# Side-chain swaps in a nanobody against a DNA primase/nucleoside triphosphatase C-terminal domain-containing protein

The target is a DNA primase/nucleoside triphosphatase C-terminal domain-containing protein from Enterobacterales, possibly just one domain of it.

Target sequence: MIIRHLLNEFADQNKAKKLLQAQRDSNEALSVKCHSDPLYNFCAYLVSLGEELGMKMGTKNIYPRAPRIYLYHAYLSFMEAYGFERPLTLTKFGDSLPKVMQEYKKDYRKFKTKKGYYYNVNLTDDANEWLPAVPEHLNK

Starting nanobody (VHH): DVQLQASGGGSVQAGGSLRLSCVASQNISRFSLVGWYRQVPGSQRERVALIYRGRTEYAGSVEGRFTISRDNAKNSIYLQMNNLKPEDSAVYYCRAESYFEYWGQGTQVTVSS

The two are predicted to dock like this:
Amino acid sequence: MIIRHLLNEFADQNKAKKLLQAQRDSNEALSVKCHSDPLYNFCAYLVSLGEELGMKMGTKNIYPRAPRIYLYHAYLSFMEAYGFERPLTLTKFGDSLPKVMQEYKKDYRKFKTKKGYYYNVNLTDDANEWLPAVPEHLNK
Amino acid sequence: DVQLQASGGGSVQAGGSLRLSCVASQNISRFSLVGWYRQVPGSQRERVALIYRGRTEYAGSVEGRFTISRDNAKNSIYLQMNNLKPEDSAVYYCRAESYFEYWGQGTQVTVSS
């Protein structure tokens, strides 16, 4: 029993080591692209989740801007906060996003829900670095 | 770099309970999303439960039976699994994500009839 337990624990440690190395290699490649391509940098702030917690896409014409509700508004806020010029149009943003999310191995899908169409992504807390402040009356 | 260590799997009879644990090498409060996924050989990995900014989601097949929780002070993510069924048998993987995603190496759960 003790010998078999030690062998199982050793095998588990080897699996963890392999997983960690694979994660490091993937993260290094994506980090390089983040420095050179604003869309890759933006997508690093997205997490994949289920249909109930996702975002709507939105359009440039929706006012006021709501980057915590609309994915395209979040993208525009990101570009402005870091001084990136010439954000992608909505059409090009929508067309380009699936390929970038696939490279991150982040699931990216559109859902029909009772409240309309949503995407299975939302922002990490790190996005607070560039998101505009929430008005005080909406903070809770 | 982030390491996730999953544990708590084992063999139980149908109707039994197990509690899975996942310990992170760094402070898990930095992760906007934590969760548990499972995989049966030959199938894709499927979402079981996740926490996003204090909000939870469950797969329909486990809702009401499984409870996900996190303990930031212990750098741990838990999955309490009650009323286990043979179809819950799988390797369970924990996940943590912020800028990049990180996975545990898995822990086997086997539920016999």

At the starting site, the binder's CDR1 and CDR2 cover target strand and loop residues around Val47, Leu49 and Asn122 to Asp125. CDR3 reaches the helices carrying target Asn27, Cys34, Ala44 and Tyr104. All structures and binding outcomes here are computed, not measured. Numbering is sequential along each chain, with no antibody scheme, and the parent is the best design so far.

## 1. Leu33 to tyrosine

This variant has tyrosine in place of CDR1 Leu33, which rests against target Val47. The swap leaves the nanobody a weaker predicted binder. No reliable complex emerges, perhaps because the ring is too bulky for the space beside Val47.

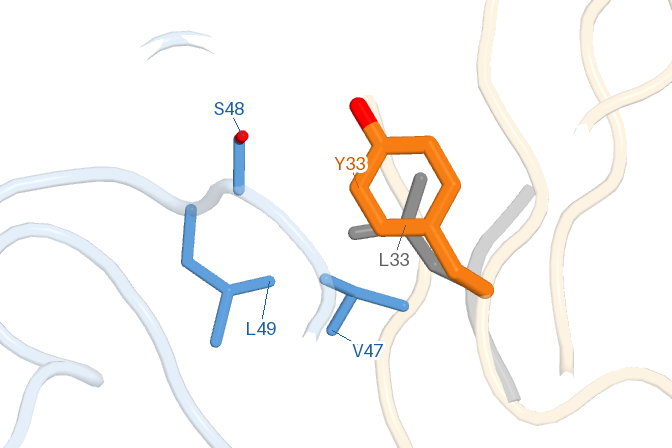
Binder Leu33 (gray) to tyrosine (orange), with target Val47, Ser48 and Leu49 in blue. Only one of the repeated predictions is pictured each time, with dashes for its possible hydrogen bonds; some don't hold up in repeat predictions, and the text doesn't count them.

## 2. Ser32 to histidine

Histidine goes in place of CDR1 Ser32, which touches target Thr124 and hydrogen-bonds to the Asp125 backbone. The change hurts predicted binding. The binder's placement is uncertain; a ring probably cannot reproduce serine's short-range bond.

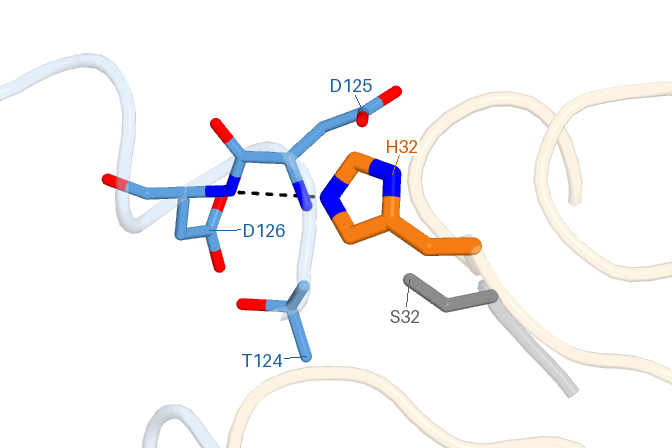
Binder Ser32 to histidine, with target Thr124, Asp125 and Asp126.

## 3. Ser32 to asparagine

If we introduce asparagine in place of Ser32, beside target Thr124 and Asp125, we see looser predicted binding. Again no clear pose results, suggesting that polarity alone does not substitute for serine's fit.

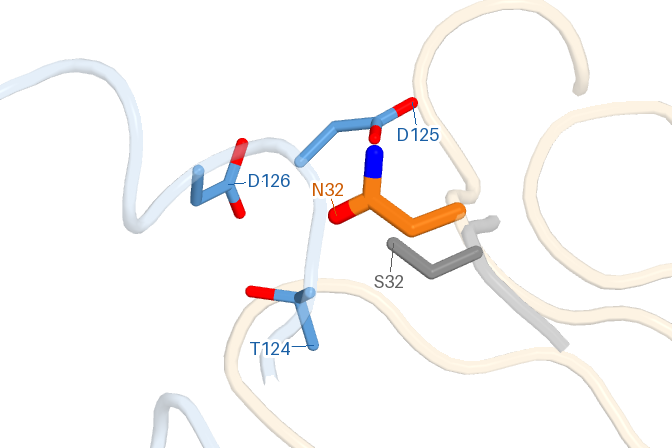
Binder Ser32 to asparagine, with target Thr124, Asp125 and Asp126.

## 4. Tyr99 to valine

Valine goes in place of CDR3 Tyr99, which lies against target Cys34, Ala44 and Tyr45 and hydrogen-bonds to Asn41. This binder is predicted to perform like the parent, which stays. Valine only grazes target Ala44, Tyr104, Lys106 and Asp126, so the ring's contacts seem to bring little net benefit.

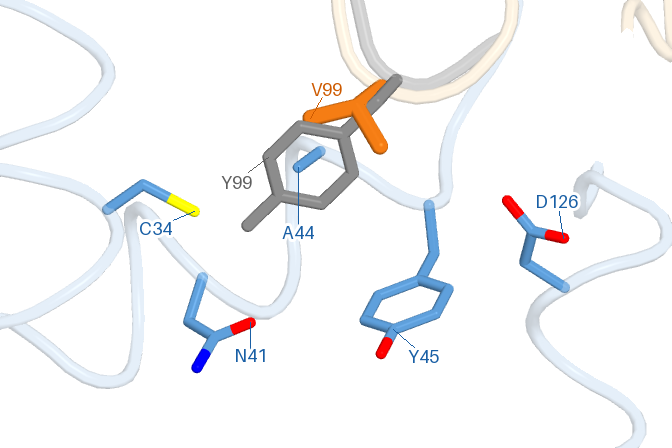
Binder Tyr99 to valine, with target Cys34, Asn41, Ala44 and Tyr45.

## 5. Positions 52, 53 and 100

This variant has phenylalanine in place of Tyr52, serine in place of Arg53 and arginine in place of Phe100. In CDR2, Tyr52 covers target Val47, Leu49 and Leu53 and hydrogen-bonds to Asn122 and the Leu123 backbone. Binder Arg53 forms a salt bridge with target Asp125, while CDR3 Phe100 touches target Asn27 and Tyr104.

The trio is a large predicted loss for binding. No dependable pose remains. Lost polar bonds may contribute, but no single swap can be blamed.

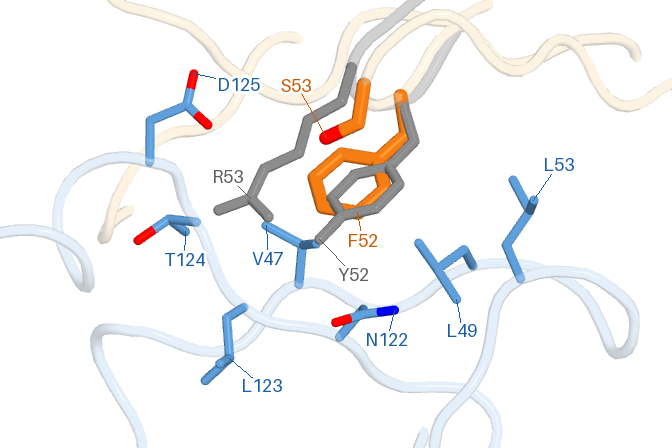
Binder Tyr52 to phenylalanine and Arg53 to serine, laid onto the parent's pose, with target Val47, Leu49, Asn122 and Asp125.

## 6. Tyr99 to arginine

Introduce arginine in place of Tyr99, next to target Cys34, Asn41, Ala44 and Tyr45, and you get an improvement in predicted binding. This becomes the parent. Arginine still touches target Ala44 and Tyr45, hydrogen-bonds to Tyr45, and bonds through its backbone to target Lys106, which binder Glu97 now also leans on. A flexible chain with a polar tip may suit this partly polar surface better than a ring.

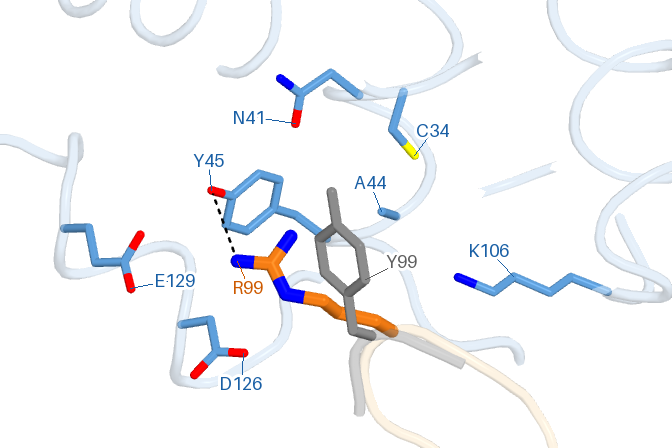
Binder Tyr99 to arginine, with target Ala44, Tyr45, Lys106 and Asp126.

## 7. Arg99 to alanine

Alanine in place of Arg99, the neighbor of target Ala44 and Tyr45, leaves a weaker predicted binder. Only the backbone bond to target Lys106 survives, which suggests that arginine's side chain itself contributes.

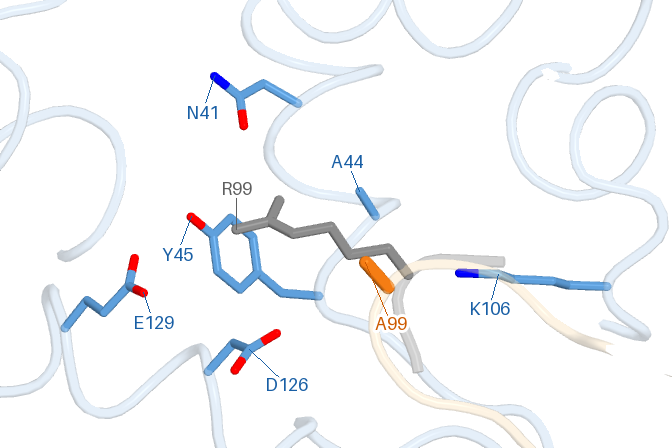
Binder Arg99 to alanine, with target Ala44, Tyr45 and Lys106.

## 8. Positions 32, 52 and 99

Arginine goes in place of Ser32, phenylalanine in place of Tyr52 and lysine in place of Arg99. The old residues hydrogen-bond to target Asp125, Asn122 and Tyr45, respectively. The combination badly hurts predicted binding. It gives no trustworthy complex, and the three effects cannot be separated.

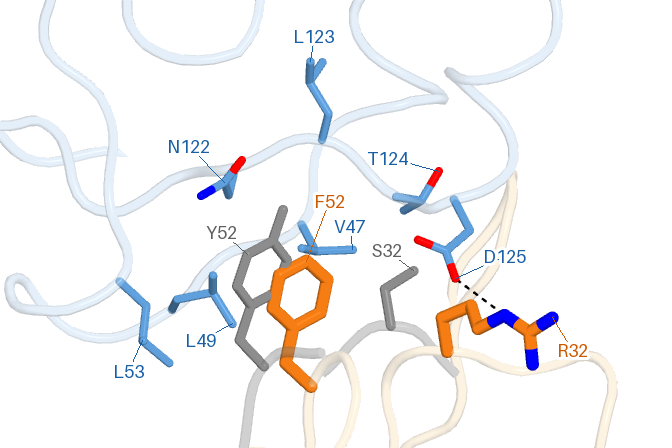
Binder Tyr52 to phenylalanine and Ser32 to arginine, with target Val47, Asn122, Thr124 and Asp125.

## 9. Arg95 to leucine

If we put leucine in place of CDR3 Arg95, which hydrogen-bonds to the target's Ser48 backbone, we see looser modelled binding. Leucine finds no lasting partner. Binder Arg99 and Phe100 gain contacts, but Tyr52 and Glu57 lose bonds to target Asn122 and Glu51, and binder Leu33 leaves target Leu49. The cost may lie in this wider disturbance.

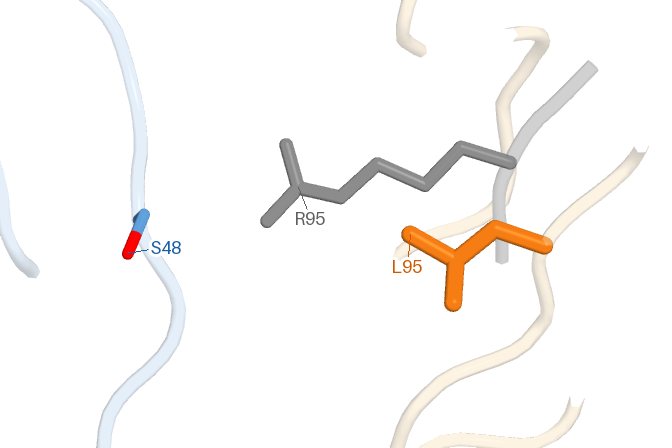
Binder Arg95 to leucine, with target Ser48.

## 10. Tyr52 to leucine

Leucine goes in place of Tyr52, which spans target Val47, Leu49, Leu53 and Asn122. This binder falls far below the parent in the predictions. With no settled pose, the likely reading is that hydrophobicity alone cannot replace tyrosine's broad ring and hydroxyl.

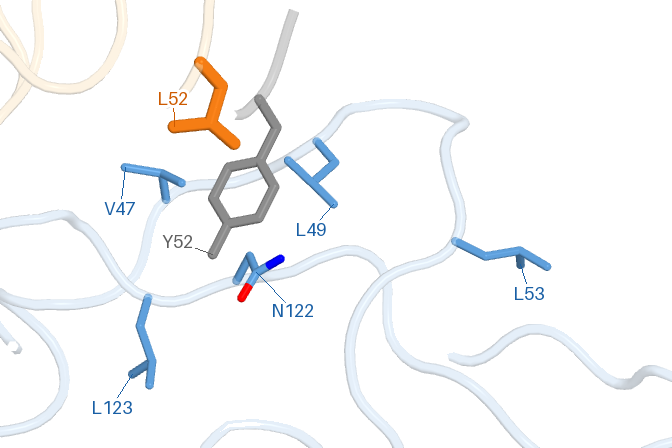
Binder Tyr52 to leucine, with target Val47, Leu49, Leu53 and Asn122.

## 11. Positions 32, 33 and 55

Isoleucine goes in place of both Ser32 and Leu33, and tyrosine in place of CDR2 Arg55. On the target, the serine meets Thr124 and Asp125, the leucine Val47 and Leu49, and the arginine Leu53. The set is a large loss for predicted binding. The complex is unresolved; adjacent branched side chains might crowd CDR1, but no swap is isolated.

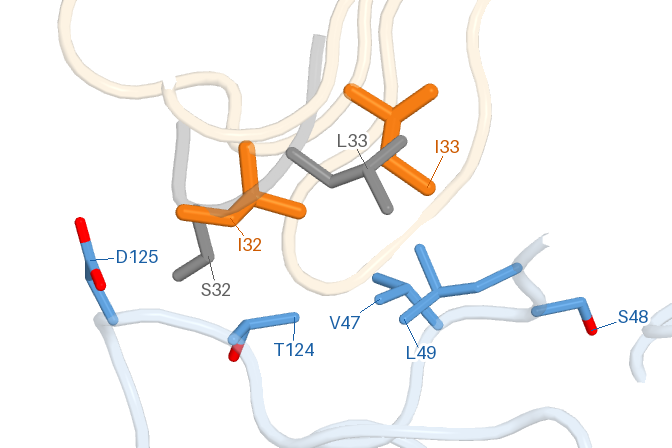
Binder Ser32 and Leu33 to isoleucine, with target Val47, Leu49, Thr124 and Asp125.

## 12. Glu101 to glycine

Introduce glycine in place of CDR3 Glu101, which rests on target Lys105, and predicted binding improves. The swap joins Arg99 in the parent.

Glycine only brushes target Gln23 and Asn27. Binder framework Arg47 gains contacts with target Ser48 and Leu49, and the binder's Arg99 backbone bonds to target Asp126. Some contacts go, including binder Arg95's bond to target Ser48. Glycine may help indirectly, by letting the loop settle differently.

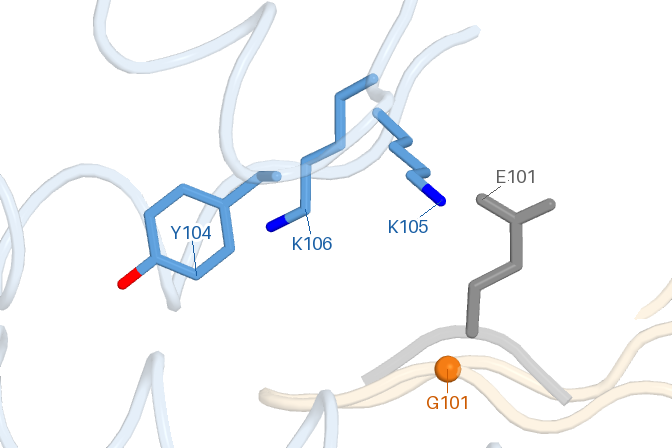
Binder Glu101 to glycine, with target Tyr104, Lys105 and Lys106.

## 13. Ser32 to arginine

Arginine in place of Ser32, which still meets target Thr124 and Asp125, leaves a far weaker predicted binder. No credible pose appears, so the long side chain probably lacks room in this parent's arrangement.

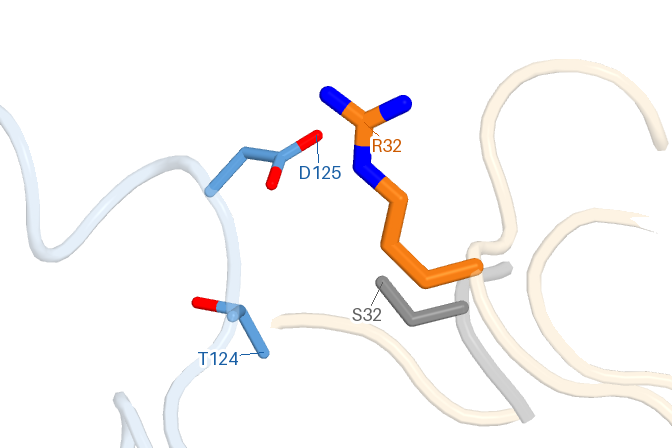
Binder Ser32 to arginine, with target Thr124 and Asp125.

## 14. Glu97 to proline

Proline goes in place of CDR3 Glu97, which lies against target Val47. The change severely hurts computed binding. The binder cannot be placed reliably. Proline restricts the backbone and removes an amide hydrogen, either of which could distort CDR3.

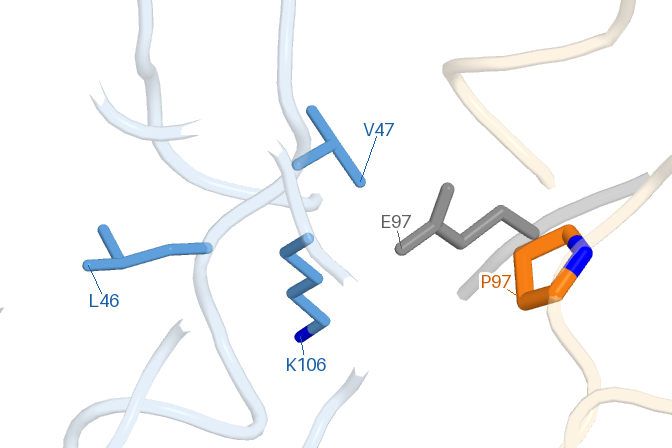
Binder Glu97 to proline, laid onto the parent's pose, with target Leu46, Val47 and Lys106.

## 15. Glu57 to histidine

Histidine goes in place of CDR2 Glu57, which bonds to the target's Gly50 backbone, touches Leu53 and sits near the like-charged Glu52. We see looser predicted binding. Histidine skims target Gly50 and Leu53, while binder Arg47 and Arg55 lose contacts. These losses apparently outweigh any relief of charge repulsion.

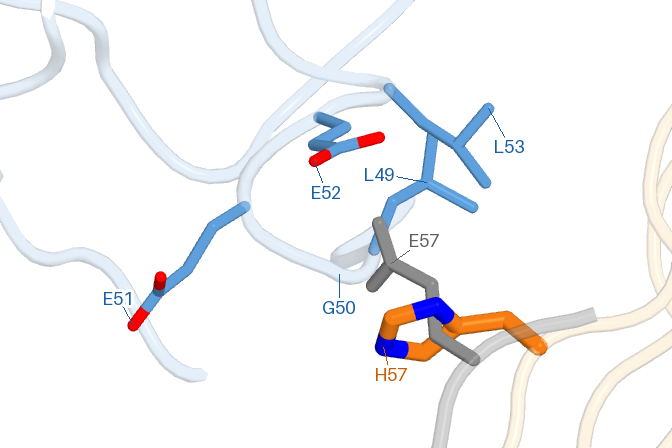
Binder Glu57 to histidine, with target Gly50, Glu52 and Leu53.

## 16. Positions 32, 53 and 100

This variant has arginine in place of Ser32, serine in place of Arg53 and isoleucine in place of Phe100. Ser32 and Arg53 both engage target Thr124 and Asp125, while the phenylalanine touches target Asn27 and Ser31. This binder is predicted to outperform the parent and replaces it.

The pose shifts. Binder Arg32 forms a salt bridge with target Asp126, the new serine bonds to the target's Asp125 backbone, and the isoleucine nestles against target Leu30, Tyr104 and Lys105. Binder Glu97 and Arg95 gain hydrogen bonds to target Ser48 and Lys105, respectively, while binder Asp1 loses its salt bridge to target Arg24. Since Arg32 alone is strongly disfavored, its companions probably accommodate it, perhaps because Ser53 frees space.

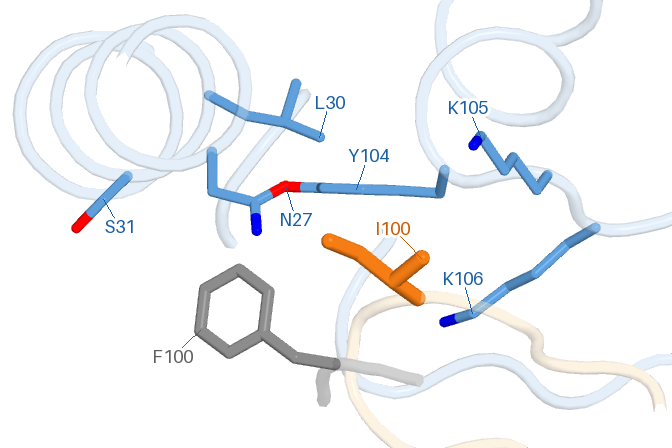
Binder Phe100 to isoleucine, with target Asn27, Leu30, Tyr104 and Lys105.

## 17. Positions 53, 57 and 99

Arginine goes in place of Ser53, aspartate in place of Glu57 and tyrosine in place of Arg99. Ser53 bonds to target Asp125, binder Glu57 now has no consistent partner, and binder Arg99 lies on target Cys34, Ala44 and Tyr104. Together they are a large predicted loss. No firm pose shows why, though residues suited to the earlier arrangement may not suit the shifted one.

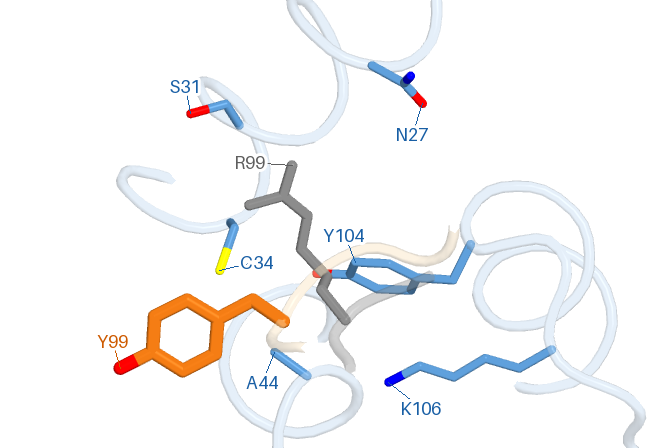
Binder Arg99 to tyrosine, with target Cys34, Ala44, Tyr104 and Lys106.

## 18. Positions 32, 33 and 101

Tyrosine goes in place of Arg32, methionine in place of Leu33 and valine in place of Gly101. The old residues respectively pair with target Asp126, touch Val47 and bond backbone to backbone with Tyr104. Introduce all three and you get a steep decline in predicted binding. The pose is indeterminate; losing the salt bridge and crowding CDR3 are both plausible causes.

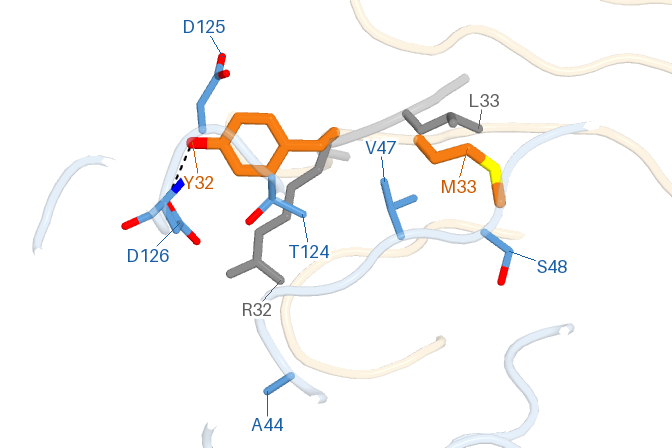
Binder Arg32 to tyrosine and Leu33 to methionine, with target Val47, Thr124 and Asp126.

## What the target wants from a binder

The best design is variant 16, predicted to bind far better than the start. It carries Arg32, Ser53, Arg99, Ile100 and Gly101.

Final sequence: DVQLQASGGGSVQAGGSLRLSCVASQNISRFRLVGWYRQVPGSQRERVALIYSGRTEYAGSVEGRFTISRDNAKNSIYLQMNNLKPEDSAVYYCRAESRIGYWGQGTQVTVSS

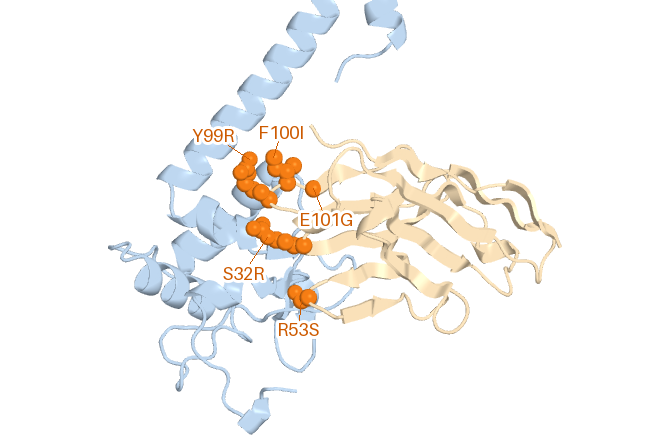
The final complex, with the target pale blue, the binder pale orange and side chains that differ from the start as orange spheres.

The predictions favor covering target Val47 and Leu49 with binder Leu33 and the aromatic Tyr52, alongside the untested Leu50. In CDR3, they favor Glu97 hydrogen-bonding to target Ser48, a long, polar Arg99 over target Ala44, and glycine at 101. The loop's backbone then bonds to target Tyr104 and Lys106.

Binder Arg32, Ser53 and Ile100 are favored as a set: a positive charge for target Asp126, a small polar group for Asp125, and a branched hydrophobe for Leu30 and Tyr104.

On the binder, the predictions argue against enlarging Ser32 on its own, a tyrosine at 33, leucine at 52 or 95, histidine at 57, proline at 97 and trimming Arg99 to alanine.